The surface this antibody covers is a largely helical face of a bacterial DUF5615 domain-containing protein. It has an exposed aromatic patch in the middle, polar and charged side chains to one side, and a mix of charged and hydrophobic ones to the other. All the structures and binding outcomes we will discuss are computed, with no affinity measurements behind them.

The target's sequence is: MSAARLYVDEDVHSAVAAQLRRRGYDVTSAGESGNLGASDGAQLEFAAFQGRAILTFNVGDFCRLHTEYIRTGREHCGVIVSDQVPIGEVVKRCVRLLSTLTADELRGDTQFLGSWR

We begin from this antibody Fv: VH: DVQLQESGPSLVKPSQTLSLTCSVTGDSVGRNLWSWIRKFPGNRLEYMGYVPFFGSPTYNPSLKSRISITRDTSKNQYYLDLNSVTTEDTATYYCANGGTYYWGQGTLVTVSA VL: DIVLTQSPATLSVTPGNSVSLSCRASQSVNSNLHWYQQKSHESPRLLIKAASTRVSGIPSRFSGSGSGTDFTLSINSVETEDFGMYFCQQNKTSTLTFGGGTKLEIK

Backbone model:
Amino acid sequence: MSAARLYVDEDVHSAVAAQLRRRGYDVTSAGESGNLGASDGAQLEFAAFQGRAILTFNVGDFCRLHTEYIRTGREHCGVIVSDQVPIGEVVKRCVRLLSTLTADELRGDTQFLGSWR
Amino acid sequence: DVQLQESGPSLVKPSQTLSLTCSVTGDSVGRNLWSWIRKFPGNRLEYMGYVPFFGSPTYNPSLKSRISITRDTSKNQYYLDLNSVTTEDTATYYCANGGTYYWGQGTLVTVSA
Amino acid sequence: DIVLTQSPATLSVTPGNSVSLSCRASQSVNSNLHWYQQKSHESPRLLIKAASTRVSGIPSRFSGSGSGTDFTLSINSVETEDFGMYFCQQNKTSTLTFGGGTKLEIK
């Protein structure tokens, strides 16, 4: 069972990716991928292309994208949505999520980071 | 099983447009990210670009003014158009799915006067 | 563009011996590095994805390691069907690139 790999959307402060990498997690970001300014659908699709779950603050759009994926028979590698909370809280909750759920458990699923307080 | 097959001309004159078709069976072009790759004489591979199921195609910057990748989900095909070709575009052209698990057999295209 | 440098360019080996092939990236690609085999007159075949994950159906003698900039493909006890070209490829950025390849040939 492999730990999930993460793609951090442009809405999320770059320090989150850096702090998760410092803790040994496999994380890339929209900025590092050259995807700043790409649509939310393009971000999700590129994350899936890398085999990564996406972390985003844009709850509404990504929940809608998840629904479109299900309805059209497409699969992503996981969508993690969060309200905007302090960077330290985002990191803490991501660590709890990533230490608990495997990549397989996240595949095709949506997680609310607020559930990982 | 997923199968991909390239089709199109094997000879194109300089300054013309190279147009290739990839026909897909065993999967839908609407489900995945679909790519074009070429191999030059001397075994150098170049990733040309991909068409996503959502959003706009992404192209190798070296080709971006000349390349177009499109798809037709009703025919389950996707396409490469490369404009203003030169002899340096002579290569074997491959189509492949986004995970590059499945590749077409490749088609050699020669650009010659 | 991220440049992938593969070494050696050619590797001669007697079947039964083990080899390691190197791929070095010009900047970190994290784990977004993939290995392909291409035999003469065949299409490339994906062997290893995400640096170390063997693709279903690929023999266990193939393994991948590394992260960041330095990556290795290892083949334990090379078999005669393993001779051919090996390429690395990165998808860290949307401008995907391949390495120049290593030719594995019979000694």

Numbering runs sequentially along each chain. Antibody residues are labelled heavy or light, and the rest belong to the target.

In the starting model, heavy Leu33, heavy Tyr50 and light Leu96 gather around the target's Phe49. The heavy chain's second binding loop, CDR-H2, lies over Glu45, while the light chain's CDR-L1 reaches Arg5, Asp26 and Arg52, and its CDR-L3 runs past Ser33 and Gln50. This design is our first baseline, and each candidate is built on, and compared with, the best design so far.

We start with light Ser94Gly + Leu96Arg, which ranks far lower. In the baseline, light Ser94 makes a backbone hydrogen bond with Ser33 and touches Phe46, while light Leu96 rests against Phe49. The candidate has no reliable binding pose, so its contacts are unknown. Glycine may loosen CDR-L3, and arginine brings charge to a hydrophobic site.

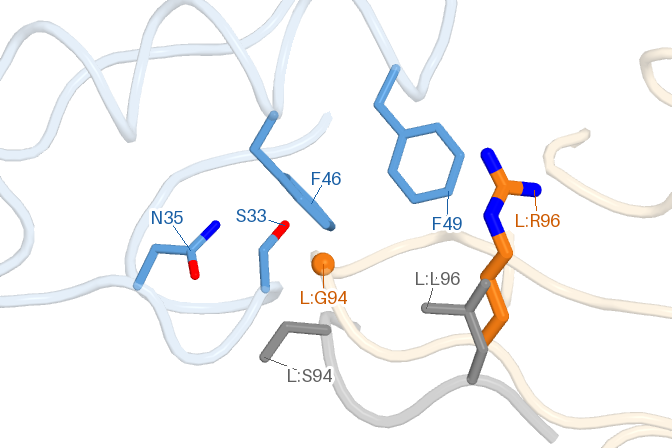
Light Ser94Gly + Leu96Arg is laid onto the baseline pose near target Ser33, Phe46 and Phe49, with old side chains gray, new ones orange and target residues blue. These views use one predicted model apiece and draw its polar contacts as dashes; some don't hold up in repeat predictions, and the text doesn't count them.

Heavy Phe54Leu is predicted to bind more weakly. The phenylalanine, in CDR-H2, lies against Gly41 and Leu65. Leucine keeps the backbone hydrogen bond to Glu45 but loses that packing, which suggests that being hydrophobic is insufficient here without the ring's reach.

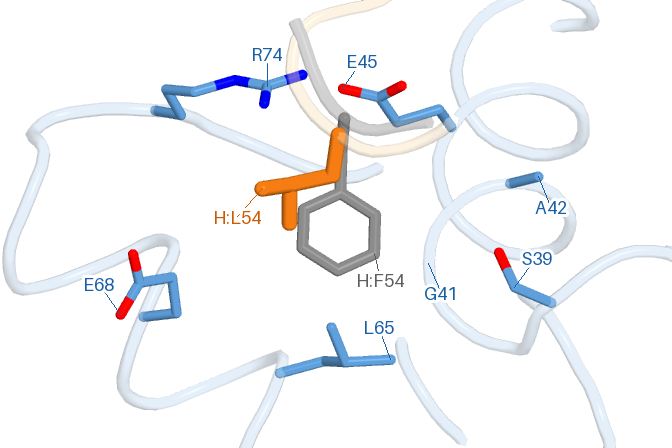
Heavy Phe54Leu is shown with target Gly41, Glu45 and Leu65.

Light Lys92Arg is predicted to be strongly deleterious. The lysine lies along Glu32, and its backbone hydrogen-bonds to Ser33 and Gln50. Arginine preserves the positive charge, yet the model cannot place this candidate with confidence. Its broader tip may fit poorly, but the contacts don't establish that.

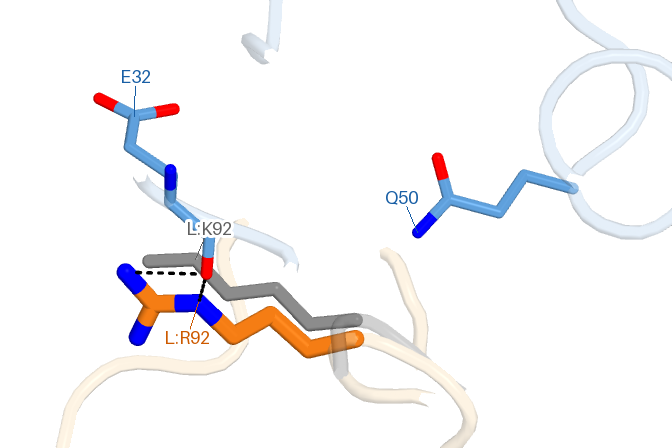
Light Lys92Arg is shown with target Glu32 and Gln50.

With light Asn32His + Thr93Ile, the design ranks much lower. Light Asn32 normally hydrogen-bonds to Arg5 and Arg52, and light Thr93 touches Ser33. No dependable pose remains. Histidine may not reproduce the amide's geometry, or isoleucine may be awkward beside a polar neighbour, and we cannot separate the two.

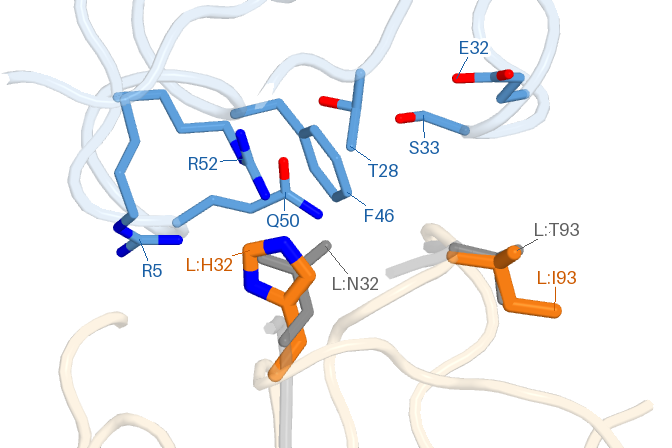
Light Asn32His + Thr93Ile is shown with target Arg5, Ser33 and Arg52.

Heavy Tyr50Gln + Pro52Glu is predicted to bind far more weakly, and its pose is uncertain. Heavy Tyr50 contacts Phe49 in the baseline, and heavy Pro52 just grazes Glu45. The edits remove an aromatic partner and put an acid near another acid, either of which could be costly.

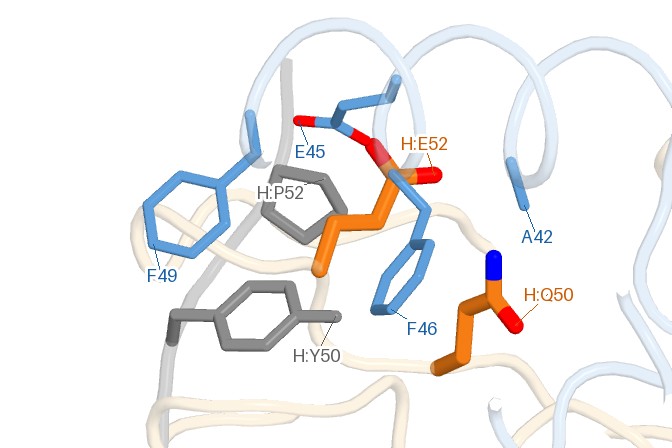
Heavy Tyr50Gln + Pro52Glu is shown with target Glu45, Phe46 and Phe49.

Next, heavy Gly30Arg + light Leu96Phe ranks far below the baseline, again without a trustworthy pose. The glycine's backbone hydrogen-bonds to Arg74, so an arginine there would bring like charges close. At light position 96, a ring may be too bulky for the space leucine occupies beside Phe49.

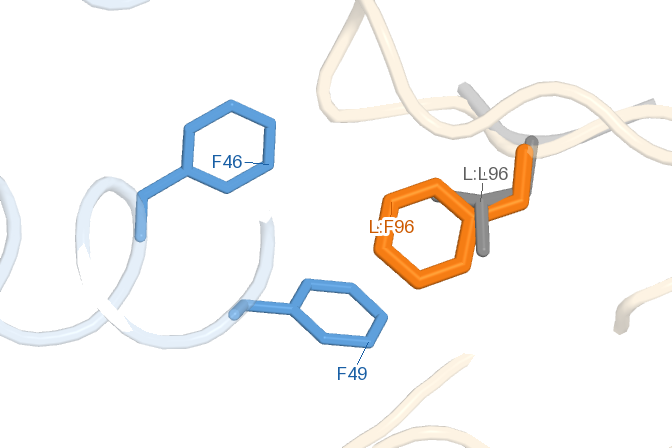
Light Leu96Phe is laid onto the baseline pose beside target Phe46 and Phe49.

For heavy Leu33Phe + Phe54Ile, the predicted effect is severely deleterious. These positions ordinarily meet Phe49 and the Gly41–Leu65 patch, respectively, and the candidate finds no settled pose. Isoleucine probably shares leucine's lack of reach at heavy 54, and the new ring at heavy 33 may add crowding.

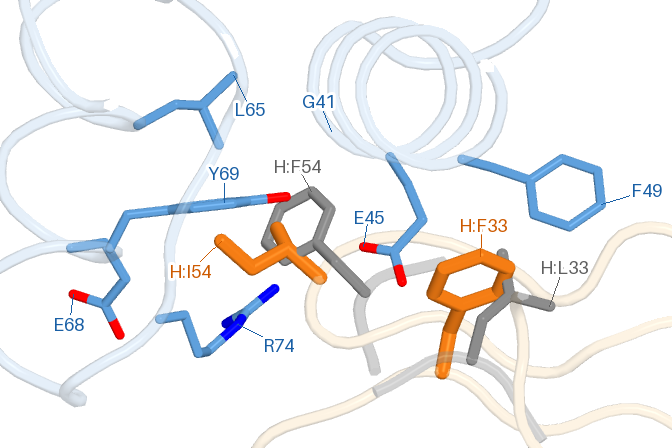
Heavy Leu33Phe + Phe54Ile is shown with target Gly41, Phe49 and Leu65.

Heavy Leu33Tyr + Phe53Val also ranks much lower. It again offers Phe49 a ring in place of leucine, while shrinking a side chain that touches Glu45, Tyr69 and Arg74. With no credible pose to inspect, this candidate alone cannot tell us which edit matters.

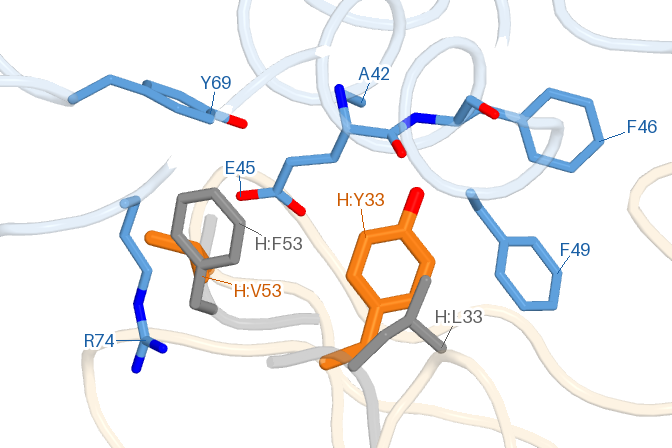
Heavy Leu33Tyr + Phe53Val is shown with target Glu45, Phe49, Tyr69 and Arg74.

Heavy Pro52Thr + Phe54Val is predicted to bind much more weakly and cannot be positioned reliably. Valine is even shorter than leucine, so it plausibly falls short of Gly41 and Leu65. Losing the proline near Glu45 may also alter the loop's shape.

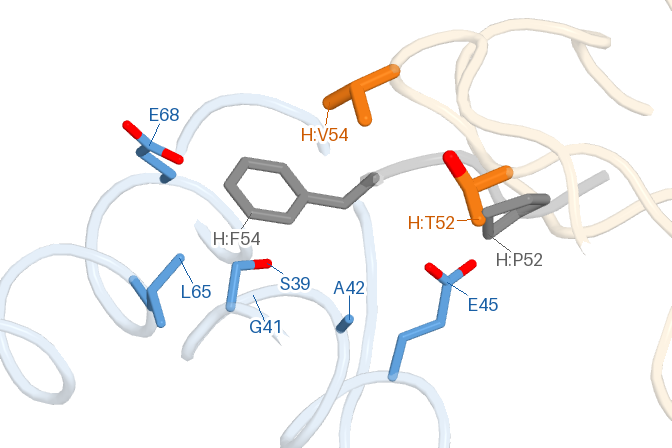
Heavy Pro52Thr + Phe54Val is laid onto the baseline pose near target Gly41, Glu45 and Leu65.

Light Asn91Arg, a single edit, ranks far lower. The asparagine hydrogen-bonds to the backbone of Phe49, and its own backbone bonds to Gln50. Arginine leaves the pose unresolved, probably because a long, charged side chain cannot substitute for a compact amide so close to the target's main chain.

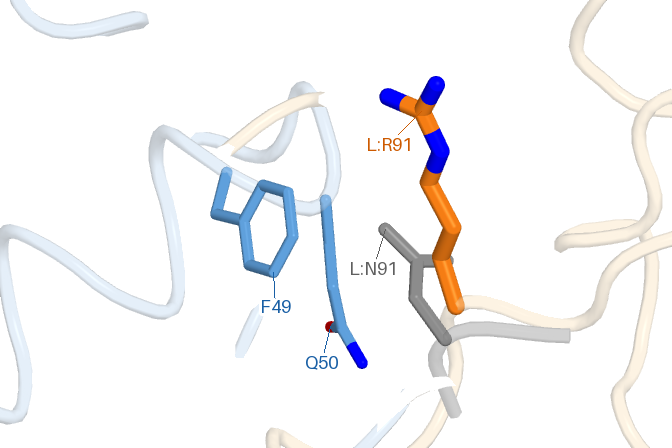
Light Asn91Arg is laid onto the baseline pose beside target Phe49 and Gln50.

Heavy Phe53Val by itself is predicted to be neutral, and the baseline stands. Valine retains the backbone bond to Glu45 and still touches Glu45 and Arg74, though not Tyr69. Elsewhere, heavy Arg31 gains a backbone bond to Arg74, and light Ser94 loses touch with Phe46. This ring looks dispensable, which points to heavy Leu33Tyr, alone or in combination, as the problem in the earlier pair.

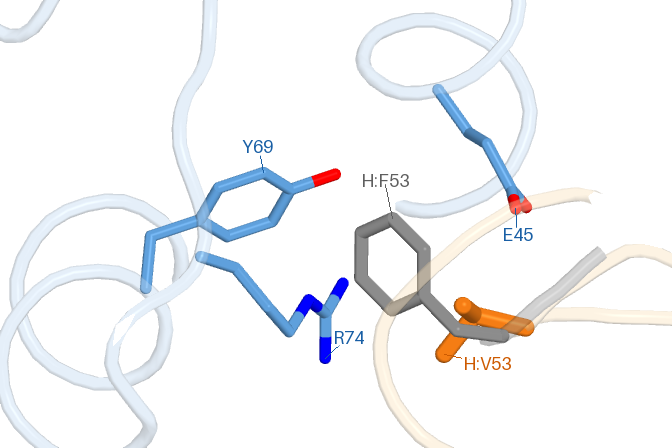
Heavy Phe53Val is shown with target Glu45, Tyr69 and Arg74.

Now consider light Ser94Thr, which is predicted to bind more tightly. Threonine keeps the backbone bond with Ser33 and the contact with Phe46, and also reaches Asn35. Light Lys92 picks up a contact with Thr28 as well. The added methyl group seems to fill spare room, and this candidate becomes the baseline.

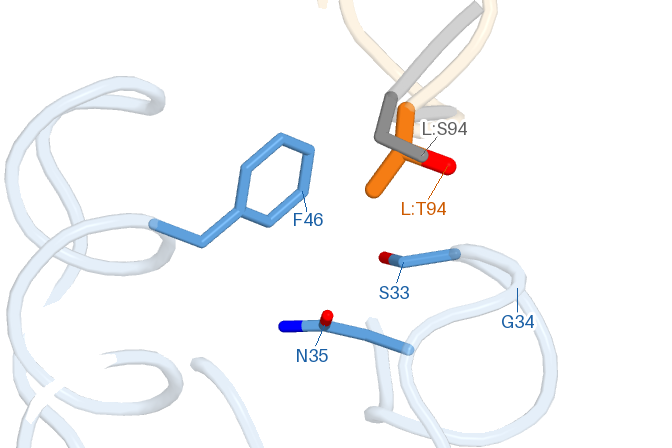
Light Ser94Thr is shown with target Ser33, Asn35 and Phe46.

Heavy Leu33Arg is predicted to be deleterious. Arginine still lies against Phe49, and light Asn91 now touches that ring too, so lost contacts don't explain the result. One possibility is the cost of partly burying a charge at a site that suits leucine.

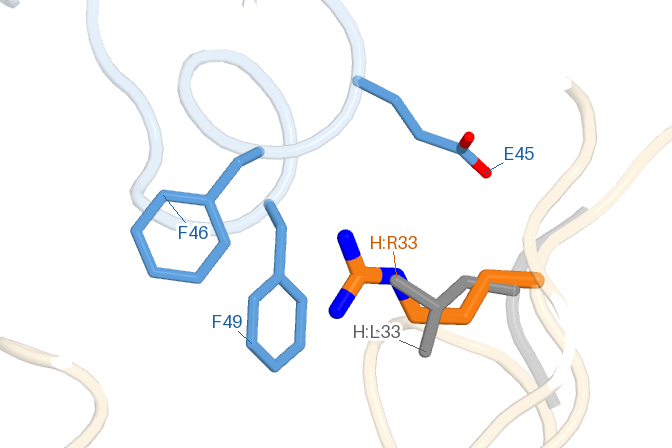
Heavy Leu33Arg is shown with target Glu45, Phe46 and Phe49.

Heavy Pro52Leu + light Thr94Ser ranks about level with the baseline and is not carried forward. Serine keeps the Ser33 bond but gives up Asn35 and Phe46. Leucine meets Ala42 and Glu45, where proline made only a glancing contact, and heavy Tyr50, heavy Phe54 and light Asn91 add packing. These gains may offset the loss of threonine.

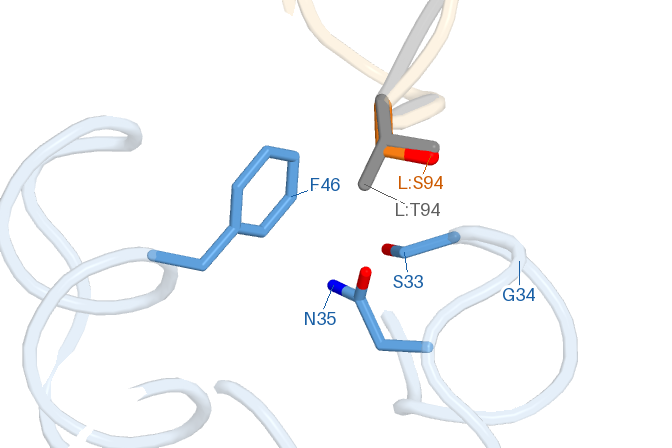
Light Thr94Ser is shown with target Ser33, Asn35 and Phe46.

Heavy Tyr101Phe + light Ser31Gly is predicted to be beneficial. Heavy 101, in CDR-H3, has no consistent target contact either way. Light Ser31 hydrogen-bonds to Arg5 and Asp26, and glycine does so through its backbone. Light Asn30 and light Asn32 now hydrogen-bond to Thr28, replacing the packing there by light Asn30 and light Lys92, while light Asn91 settles against Phe49. Glycine may let CDR-L1 seat better, although neither edit is tested alone. Both enter the baseline.

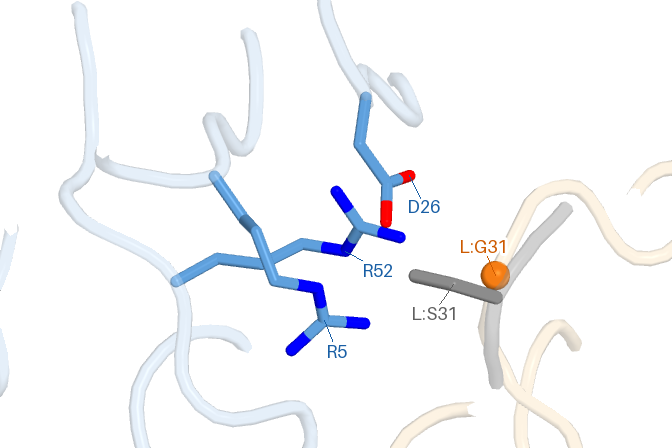
Light Ser31Gly is shown with target Arg5, Asp26 and Arg52.

Light Lys92His + Thr94Pro ranks higher. Histidine preserves lysine's contact with Glu32 and the backbone bonds to Ser33 and Gln50, and adds a hydrogen bond to the Glu32 backbone. Proline, lacking a backbone NH, gives up the Ser33 bond; it also loses Asn35 but stays against Phe46, and may stiffen the loop. Nearby, light Asn30 gains contact with Arg21 and a bond to Glu32, light Asn32 touches Gln50, and light Gly31 loses its bond to Asp26. The credit belongs to the pair, and we carry both forward.

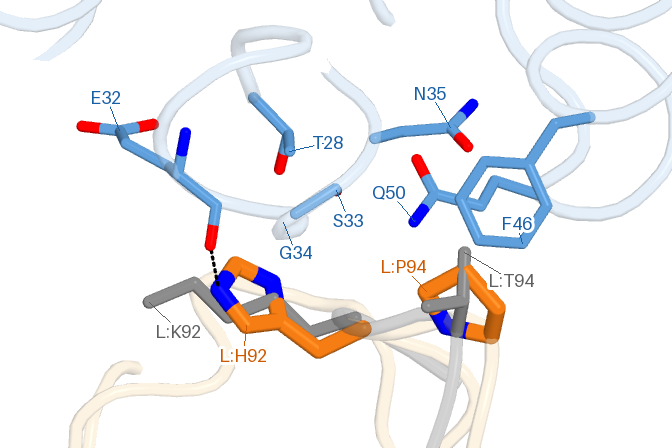
Light Lys92His + Thr94Pro is shown with target Glu32, Ser33, Phe46 and Gln50.

Heavy Phe53Met + Gly98Ala is predicted to make little difference, so the baseline is unchanged. Methionine matches phenylalanine's backbone bond to Glu45 and its contact with Arg74, another sign that heavy 53 is tolerant. Alanine in CDR-H3 firms up a marginal contact with Phe49, without an evident net benefit.

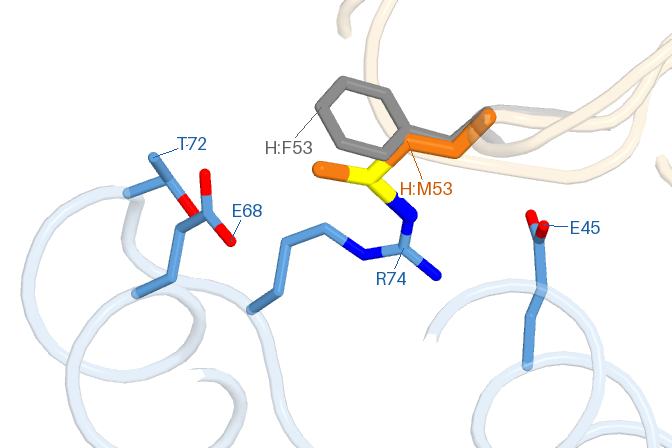
Heavy Phe53Met is shown with target Glu45 and Arg74.

Heavy Tyr50Leu + light Asn30Ile is predicted to bind more weakly. By now the tyrosine only brushes Phe46 and Phe49, and leucine makes no lasting contact. Isoleucine at light 30 touches Arg21 and Thr28 but cannot make asparagine's hydrogen bonds to Thr28 and Glu32. Losing those is a plausible cause, though the heavy edit may contribute.

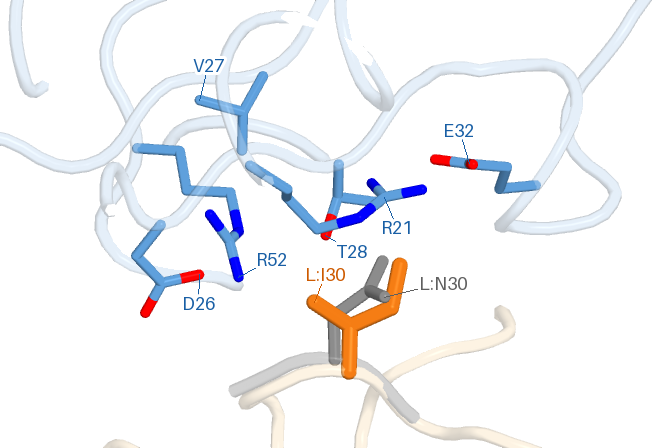
Light Asn30Ile is shown with target Arg21, Thr28 and Glu32.

The best design overall therefore carries heavy Tyr101Phe + light Ser31Gly + light Lys92His + light Ser94Pro, with the proline reached by way of threonine. It ranks far higher than the starting design, and its predicted interface is a confident one.

Its sequence is: VH: DVQLQESGPSLVKPSQTLSLTCSVTGDSVGRNLWSWIRKFPGNRLEYMGYVPFFGSPTYNPSLKSRISITRDTSKNQYYLDLNSVTTEDTATYYCANGGTFYWGQGTLVTVSA VL: DIVLTQSPATLSVTPGNSVSLSCRASQSVNGNLHWYQQKSHESPRLLIKAASTRVSGIPSRFSGSGSGTDFTLSINSVETEDFGMYFCQQNHTPTLTFGGGTKLEIK

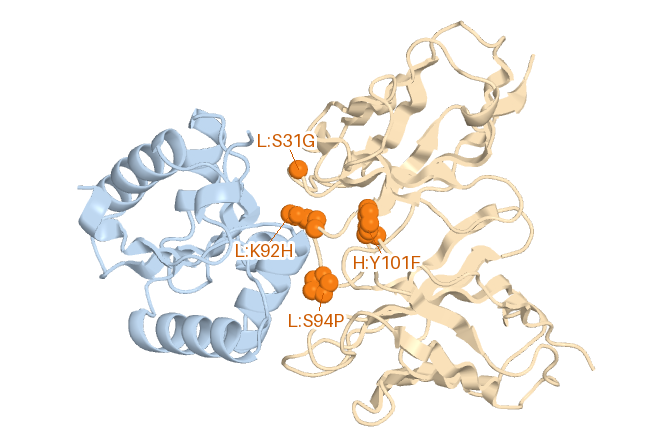
The whole final complex is shown with the target pale blue, the antibody pale orange and the side chains that differ from the start as orange spheres.

So what does this target want from a binder? Around Phe49, the predictions favor medium-sized aliphatic side chains, with leucine at heavy 33 and light 96, and a compact amide at light 91 to bond with the target's backbone. At heavy 54 they favor an aromatic ring that spans Gly41, Glu45, Leu65 and Tyr69. Heavy 53 keeps its backbone bond to Glu45 with phenylalanine, valine or methionine.

Across Arg5, Thr28, Glu32 and Arg52, the predictions favor short hydrogen-bonding side chains: asparagine at light 30 and 32, with glycine between them in the best design. At light 94, threonine against Phe46 is preferred to serine, and proline ranks higher still when paired with histidine at light 92.

The things to avoid, on these predictions, are arginine at heavy 33, light 91 or light 92, and a smaller aliphatic side chain at heavy 54. Extra rings crowded around Phe49 and replacements for the CDR-L1 asparagines also look unfavorable, though that evidence comes only from paired edits.